# Reworking a two-helix minibinder against the F0F1 ATP synthase epsilon subunit

Target, bacterial F0F1 ATP synthase subunit epsilon: MQLAIWLPHRLLVKAPCQKVMADSTEGAFTLLPRHIDCVARLVPGILLYLQDGQEHLVAVDEGVLVKCGDEVRVATRQAVLGGDLGELRDRIDREFLARDEWERKVRSAAARLESSLVRRFLEFSKTA

Starting minibinder, 63 residues: MSKEEEKEVIEQYKQFKKFLKIMKKQMKKMKGKVSKEALKAALEFLEKFQEEAKEELLKKLKK

The two are predicted to dock like this:
């Protein structure tokens, strides 16, 4: 599965991936390579993509995601790359100077993602 | 702004516009497979987004 994320000024991400997770107007969702074709209206939040077993985080603004076959295309007003949640927060602060509502929504989404990741890890540990 | 910088900015907008065109094409092929409301909302967002990007480009070229 191929992910491309475009901003008005540049291509931000072009990567092979095995999974994409994001927030939409209808809730959080996950795309796998064999997921049916779909369209989603993105809300400010965290997009996660899995490449070579490594999770990558991207802070995204409002946008549109389209999956057609093996291609996942995202267009968003603004986005910031990060390697982990702390790093992502620091990059947002540097580039956007504590941007209004967008930053608050991204930080809130990041906090929810951290809790979700911890919960999933604990559940896997119990079933082993 | 130098002529080379203007060319780069214009080229970046052209690439962004091509990307949006591909997305719109793919969404139109999904007619009947996704809800009409979702498709309409996404297409309208992309059109608005493209116009916003064009306005920002024109502001840069004026300076």
């Amino acid at each position: 599965m191929q992910l491309a994320i475009w901003l008005p000024h540049r291509l931000l991400v072009k990567a092979p991936c095995q999974k994409v997770m994001a927030d939409s107007t209808e809730g959080a969702f996950t795309l796998l390579p064999r997921h049916i074709d779909c369209v989603a209206r993105l809300v400010p939040g965290i997009l996660l993509y899995l490449q070579d077993g490594q999770e990558h985080l991207v802070a995204v603004d409002e946008g549109v995601l389209v999956k057609c076959g093996d291609e996942v295309r995202v267009a968003t007003r603004q986005a910031v790359l990060g390697g982990d949640l702390g790093e992502l927060r620091d990059r947002i602060d540097r580039e956007f100077l504590a941007r209004d509502e967008w930053e608050r929504k991204v930080r809130s989404a990041a906090a929810r993602l951290e809790s979700s990741l911890v919960r999933r890890f604990l559940e896997f540990s119990k079933t082993a | 702004m130098s002529k080379e910088e203007e060319k780069e900015v214009i080229e970046q907008y052209k690439q962004f516009k091509k990307f949006l065109k591909i997305m719109k094409k793919q969404m139109k092929k999904m007619k009947g497979k996704v809800s009409k409301e979702a498709l309409k909302a996404a297409l309208e967002f992309l059109e608005k987004f493209q116009e916003e990007a064009k306005e920002e480009l024109l502001k840069k070229l004026k300076k």

## The site

The epsilon subunit belongs to the central stalk of ATP synthase. The binder meets it mostly on β-strands, where greasy residues (A4, W6, L7, V39, V64, V66, V74, A75) lie among arginines (R10, R41, R73, R77), with P8, H9, D37 and E62 in loops.

Binder helix 1 supplies F16, against the target's W6, L7 and P8; F19, against A4, W6, R73 and V74; and M23, M27 and M30, which run along the strands towards D37 and C38. Binder helix 2 adds F45, L46 and F49, while its E52 forms a salt bridge with the target's R77. Every structure here is a model and every verdict on binding is a prediction computed from the modelled interface; nothing has been measured.

## F16A/F45I/F49V

This mutant trims three binder phenylalanines, one on helix 1 and two on helix 2. Predicted binding is sharply reduced, and the start remains the current lead. A16 keeps only W6 of the three target residues F16 touched. I45 loses E62 and R77, and V49 holds P8 but not A75, T76 or R77. Lost hydrophobic surface probably explains the drop, though the three changes can't be separated here.

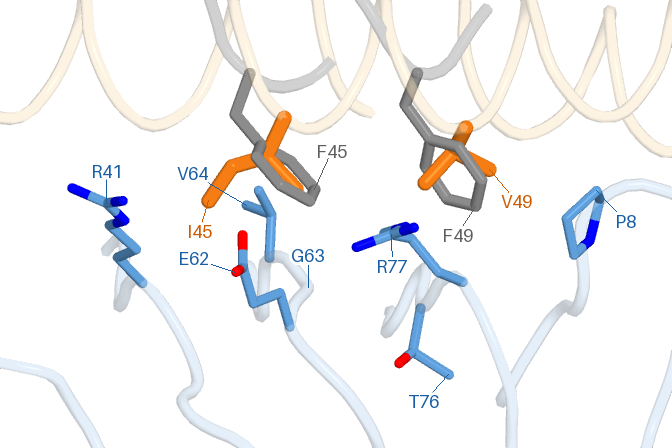
Close-up of F45I and F49V, with the old side chains gray, the new ones orange and the target's residues blue, including P8, R41, V64 and R77. Only one of the repeated predictions is pictured each time, with dashes for its possible hydrogen bonds; some don't hold up in repeat predictions, and the text doesn't count them.

## F19K/A42E/E52L

Here a lysine replaces F19 on helix 1, while helix 2 gains a glutamate at 42 and loses one at 52. Predicted affinity falls steeply, and the lead is kept. F19 had packed on the target's A4, W6, R73 and V74, A42 on V64, and E52 had paired with R77. The model no longer settles on a placement for the mutant, so there are no new contacts to compare. Putting charges where the binder had been nonpolar is a likely cause, but no single change can be blamed.

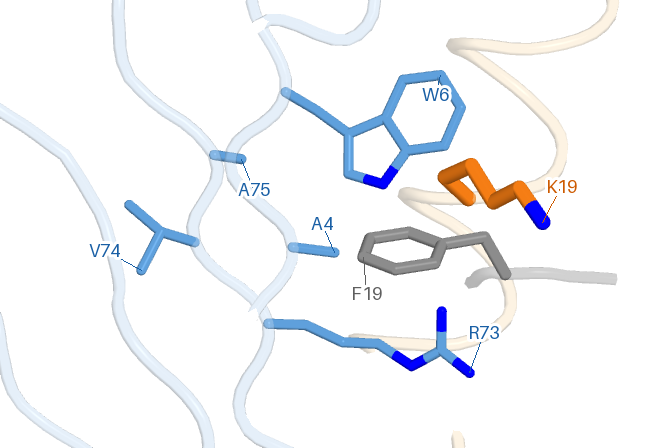
Close-up of F19K with the target's A4, W6, R73, V74 and A75.

## Q12N/I22D/L46Y

Two changes fall on helix 1 and one on helix 2. Predicted binding is reduced, so none is carried forward. N12 keeps its side-chain hydrogen bond to the backbone of the target's H9 and also reaches R10. D22 has only slight contact with R73, where I22 had packed, and Y46 is similarly loose against V64. The weaker packing at 22 and 46 may outweigh what N12 keeps.

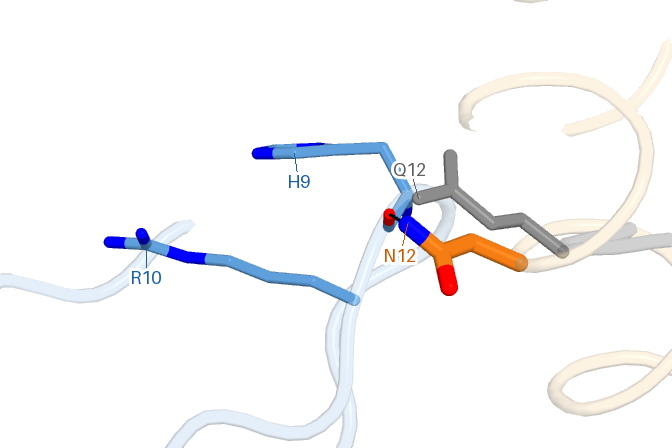
Close-up of Q12N with the target's H9 and R10.

## A42K/F45W/F49E

All three changes sit on helix 2, two of them introducing charge. Predicted binding drops sharply, and the current lead stands. A42 had packed on the target's V64, F45 on a group running from R41 to R77, and F49 on P8, A75, T76 and R77. The mutant has no dependable modelled placement. Burying charge at 42 and 49 is a plausible reason; what the tryptophan contributes can't be told.

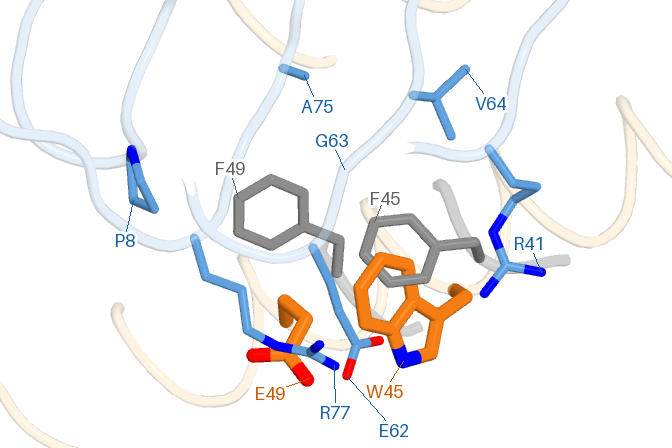
Close-up of F45W and F49E, the mutant laid onto the earlier design's pose, with target residues including P8, R41, V64 and R77.

## L46Y

This mutant carries the helix 2 tyrosine alone. Predicted affinity falls, so L46 stays. The leucine had packed on the target's V64, and the tyrosine only grazes it. A larger, more polar side chain seems to suit this spot poorly, and this one change is enough to lower the prediction.

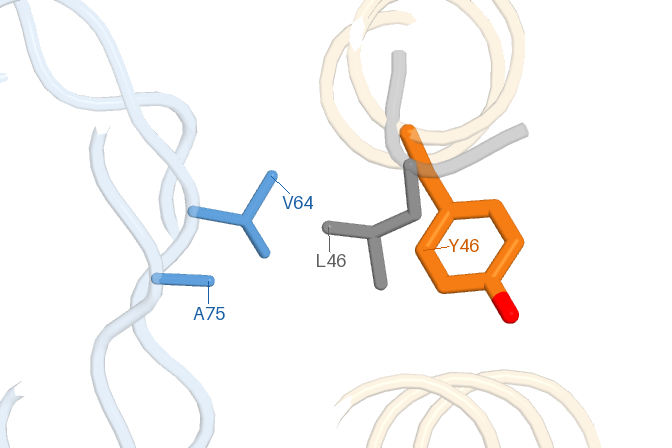
Close-up of L46Y with the target's V64 and A75.

## Q12S/I22Q/M30W

Three helix 1 positions change together. Predicted binding is sharply reduced, and the lead is unchanged. S12 keeps the hydrogen bond to the backbone of the target's H9. Q22 makes little of the R73 contact that I22 had. W30 still packs on D37 and C38, trading C68 for V39 and V66. The contacts shift more than they vanish, so they don't account for so large a fall.

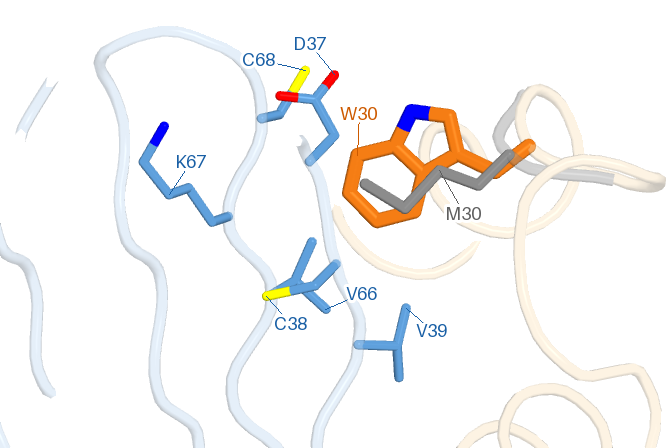
Close-up of M30W with target residues including D37, C38, V39, V66 and C68.

## F49V

One helix 2 phenylalanine becomes valine. Predicted binding is improved, and V49 enters the current lead. F49 had packed on the target's P8, A75, T76 and R77; V49 has only light contact with P8 and R77. The contacts alone would suggest the opposite result, so the gain goes unexplained. It also suggests that the first mutant's trouble came from F16A, F45I or both.

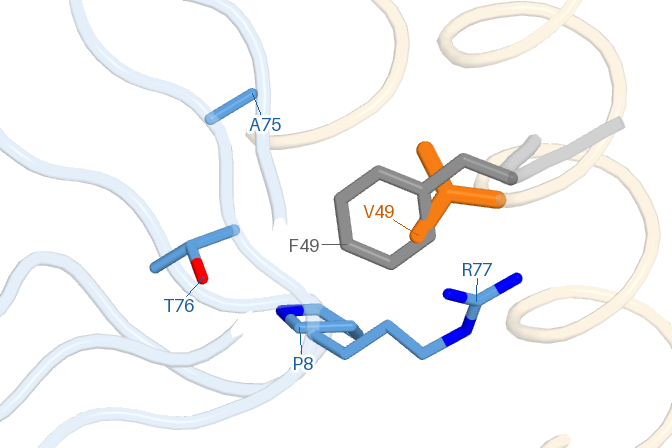
Close-up of F49V with the target's P8, A75, T76 and R77.

## K40D

This change reverses a charge on helix 2. Predicted binding is essentially unchanged, and K40 is retained. Neither side chain has a steady contact with the target, which fits the flat result. Elsewhere, the binder's M30 picks up the target's V39.

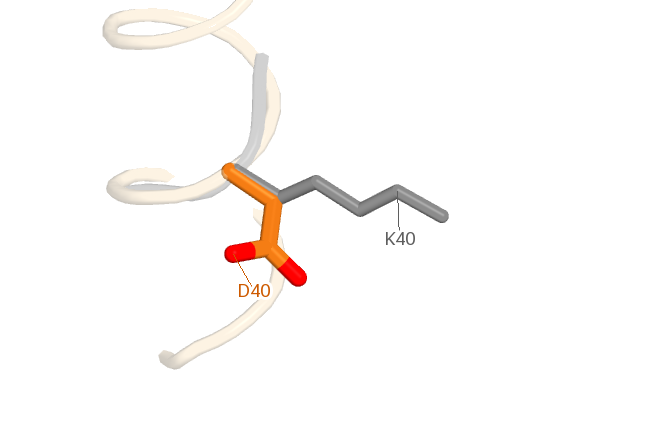
Close-up of K40D, where no target residue is close enough to be drawn.

## F16Y/I22T/A53G

Helix 1 takes a tyrosine and a threonine, and helix 2 a glycine. Predicted affinity falls, and the lead holds. Y16 packs on the same W6, L7 and P8 of the target as F16 did, T22 still packs on R73, and G53 touches P8 as faintly as A53 had. The binder's Q12 loses H9 while its E56 gains it. These contacts offer no clear reason for the decline.

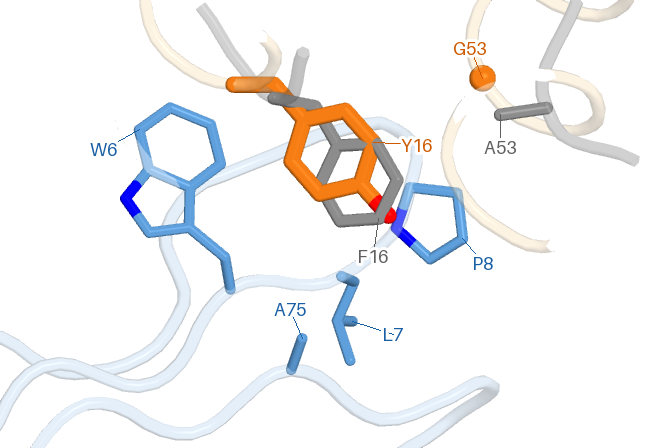
Close-up of F16Y and A53G with the target's W6, L7, P8 and A75.

## F19W/V34K/E52V

The changes are spread over helix 1, the loop and helix 2. Predicted binding is sharply reduced, leaving the current lead in place. F19 had packed on the target's A4, W6, R73 and V74, V34 had lightly touched V39, and E52 had held its salt bridge with R77. The model finds no reliable pose for the mutant. A lysine near a greasy strand and a lost salt bridge could both hurt, but the changes can't be told apart.

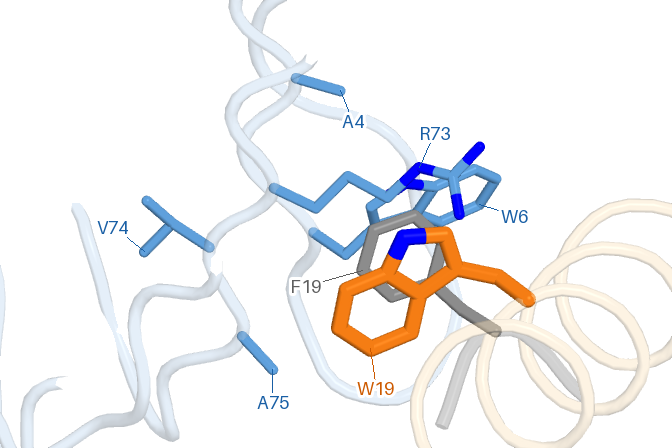
Close-up of F19W with the target's A4, W6, R73, V74 and A75.

## A41D/V49L/A53G

All three changes are on helix 2. Predicted binding is improved, and all three join the current lead. D41 forms a salt bridge with the target's R41, which A41 had only brushed. L49 packs on P8, A75, T76 and R77, the same set F49 once covered. G53 makes a hydrogen bond to H9 through its own backbone. Opposite charge at 41 and fuller packing at 49 are likely contributors, with credit shared among the three.

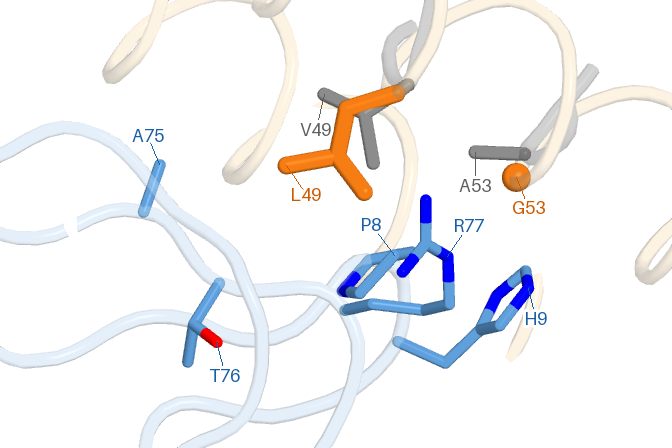
Close-up of V49L and A53G with the target's P8, H9, A75, T76 and R77.

## Q26P/M30G/K48R

Two changes fall on helix 1 and one on helix 2. Predicted affinity falls, and the lead stays as it was. P26 still packs on the target's C68 but loses Q26's hydrogen bond to R73. G30 gives up M30's packing on D37, C38 and V39. R48 keeps the positive charge, now near R41 instead of R77. Proline tends to disrupt helices and glycine has no side chain to pack, so either could plausibly be at fault.

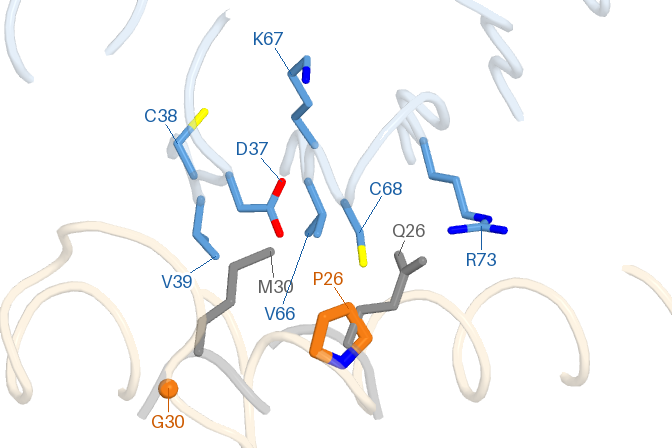
Close-up of M30G and Q26P with target residues including D37, C38, V39, C68 and R73.

## F16L

A single helix 1 phenylalanine becomes leucine. Predicted binding is sharply reduced, and F16 stays. L16 keeps the target's P8, with a backbone-to-backbone hydrogen bond there, but loses W6 and L7. Contacts from the binder's Q12, Y13 and G53 to W6 or H9 go too. The leucine is greasy but lacks the aromatic ring, which appears to matter here.

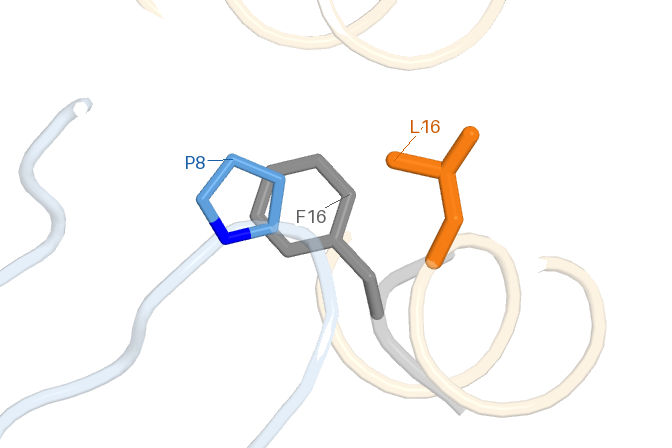
Close-up of F16L, the old binder laid onto the new pose, with the target's P8.

## Q15E

This helix 1 change adds a negative charge. Predicted binding is essentially unchanged, so Q15 remains. Both side chains pack on the target's W6, and the new charge finds no basic partner, in keeping with the level result.

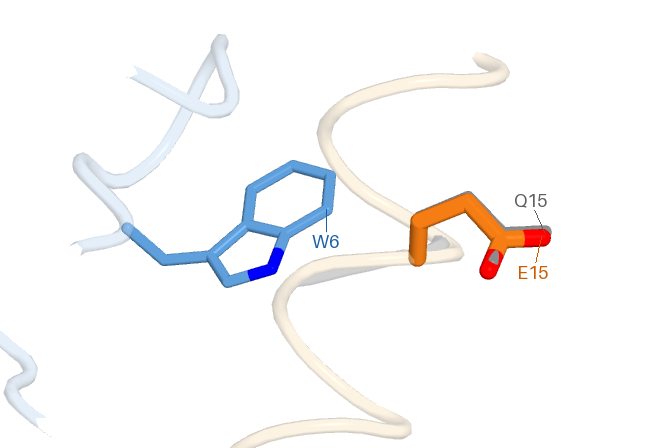
Close-up of Q15E with the target's W6.

## Q12T/I22T/A38L

Two threonines go into helix 1 and a leucine into helix 2. Predicted affinity rises, and the current lead takes on all three. T12 packs on the target's W6 and H9 just as Q12 did, and T22 keeps R73. L38 lightly touches V39 and R41, where A38 had no steady contact, and the binder's V34 now packs on V39. A little more greasy contact around V39 may help, even though G53's hydrogen bond to H9 is lost.

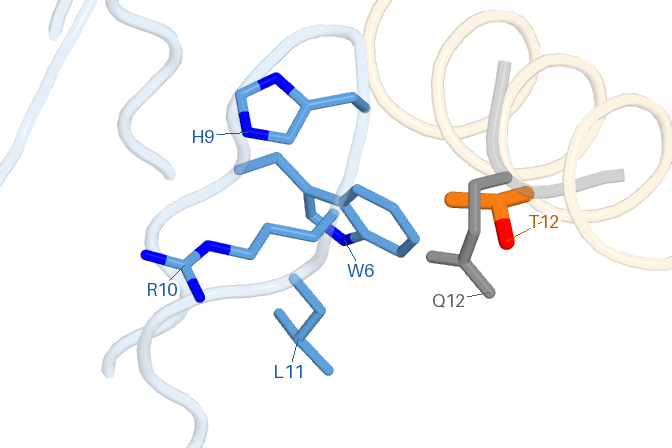
Close-up of Q12T with the target's W6, H9, R10 and L11.

## E52L

A helix 2 glutamate becomes leucine. Predicted binding is essentially unchanged, and E52 is kept. The salt bridge with the target's R77 disappears, and L52 packs on P8 instead. The binder's T12 loses H9 and its L49 loses P8. New greasy contact may roughly offset the lost charge pairing.

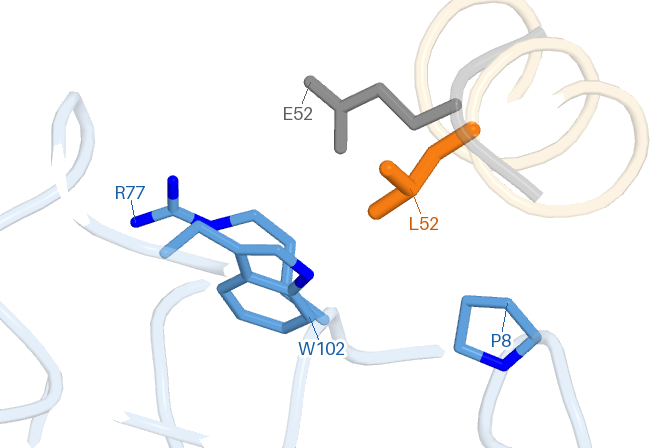
Close-up of E52L with the target's P8, R77 and W102.

## F16Y/K36D/E52L

The same leucine returns beside a helix 1 tyrosine and a helix 2 aspartate. Predicted binding again holds level, and the lead is not replaced. Y16 covers the target's W6, L7 and P8 as F16 did, D36 has no steady contact, like K36 before it, and L52 packs on P8 and R77. Keeping an aromatic ring at 16 probably explains why this mutant avoids the collapse seen with leucine.

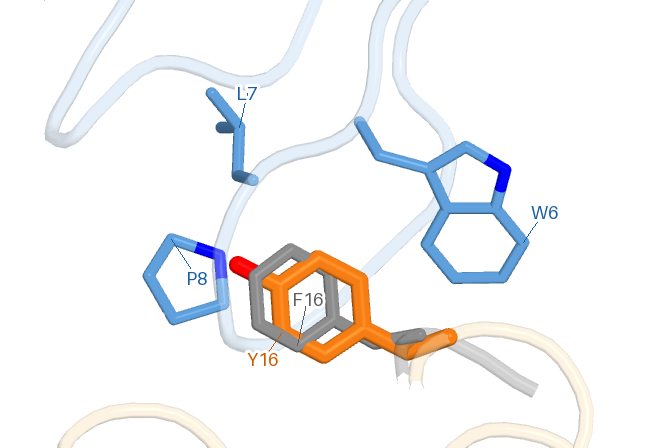
Close-up of F16Y with the target's W6, L7 and P8.

## M27I

One greasy helix 1 side chain replaces another. Predicted binding is essentially unchanged, and M27 stays. I27 packs on the target's V39 and V66 exactly as M27 did, while the neighbouring M30 swaps C68 for V39. Like for like is a sufficient reading.

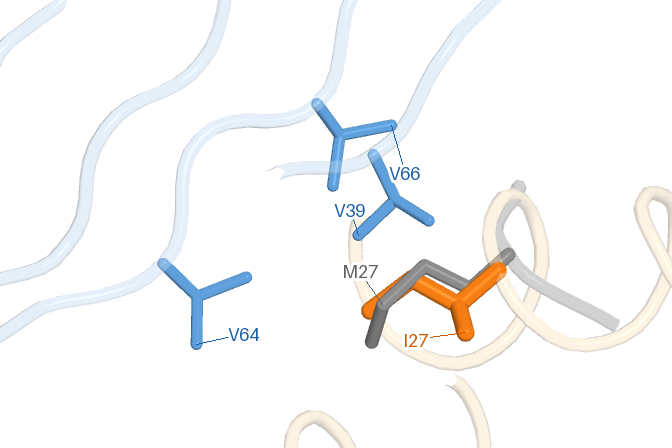
Close-up of M27I with the target's V39, V64 and V66.

## The best design

The best design overall is the Q12T/I22T/A38L mutant, which also carries A41D, L49 and A53G from earlier rounds. Its predicted binding is much improved over the start.

Final design: MSKEEEKEVIETYKQFKKFLKTMKKQMKKMKGKVSKELLKDALEFLEKLQEEGKEELLKKLKK

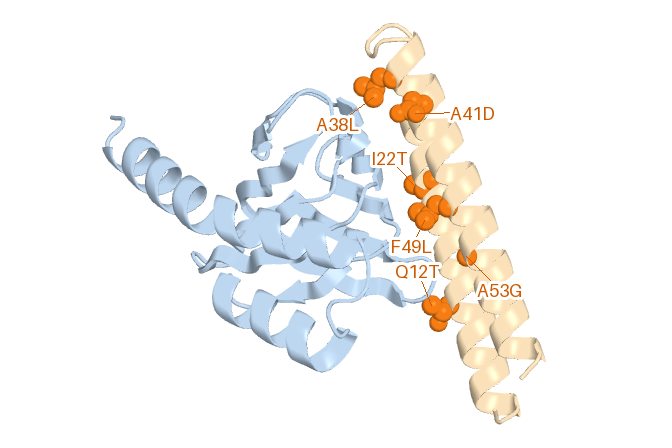
The whole final complex, target pale blue and binder pale orange, with the side chains that differ from the start as orange spheres.

## What this target wants from a binder

The predictions favor a greasy helix 1 with an aromatic ring at 16, against the target's W6, L7 and P8. Leucine there fails by itself, while tyrosine is tolerated in one combination and present in a weaker one. F19 covers A4, W6, R73 and V74; its replacements, lysine and tryptophan, appear only in combinations that fared badly, so keeping it is the cautious choice. Position 27 accepts methionine or isoleucine. M30 is best left alone, though neither of its replacements was tried singly.

On helix 2, position 46 wants leucine against V64, not tyrosine. Position 49 suits a mid-sized greasy residue: valine improves on phenylalanine, and leucine sits in the best design, while glutamate appears only in a failed combination. Small A42 and broad F45 are worth keeping, with the doubt that their replacements always came in groups.

Charge pays where it meets an arginine. D41 opposite the target's R41 belongs to an improved set, but E52's salt bridge with R77 can be exchanged for leucine at no predicted cost. Threonine at 12 and 22 is compatible with the best prediction. The thing to avoid is charge pushed into the greasy centre, or a ring or side chain removed from it.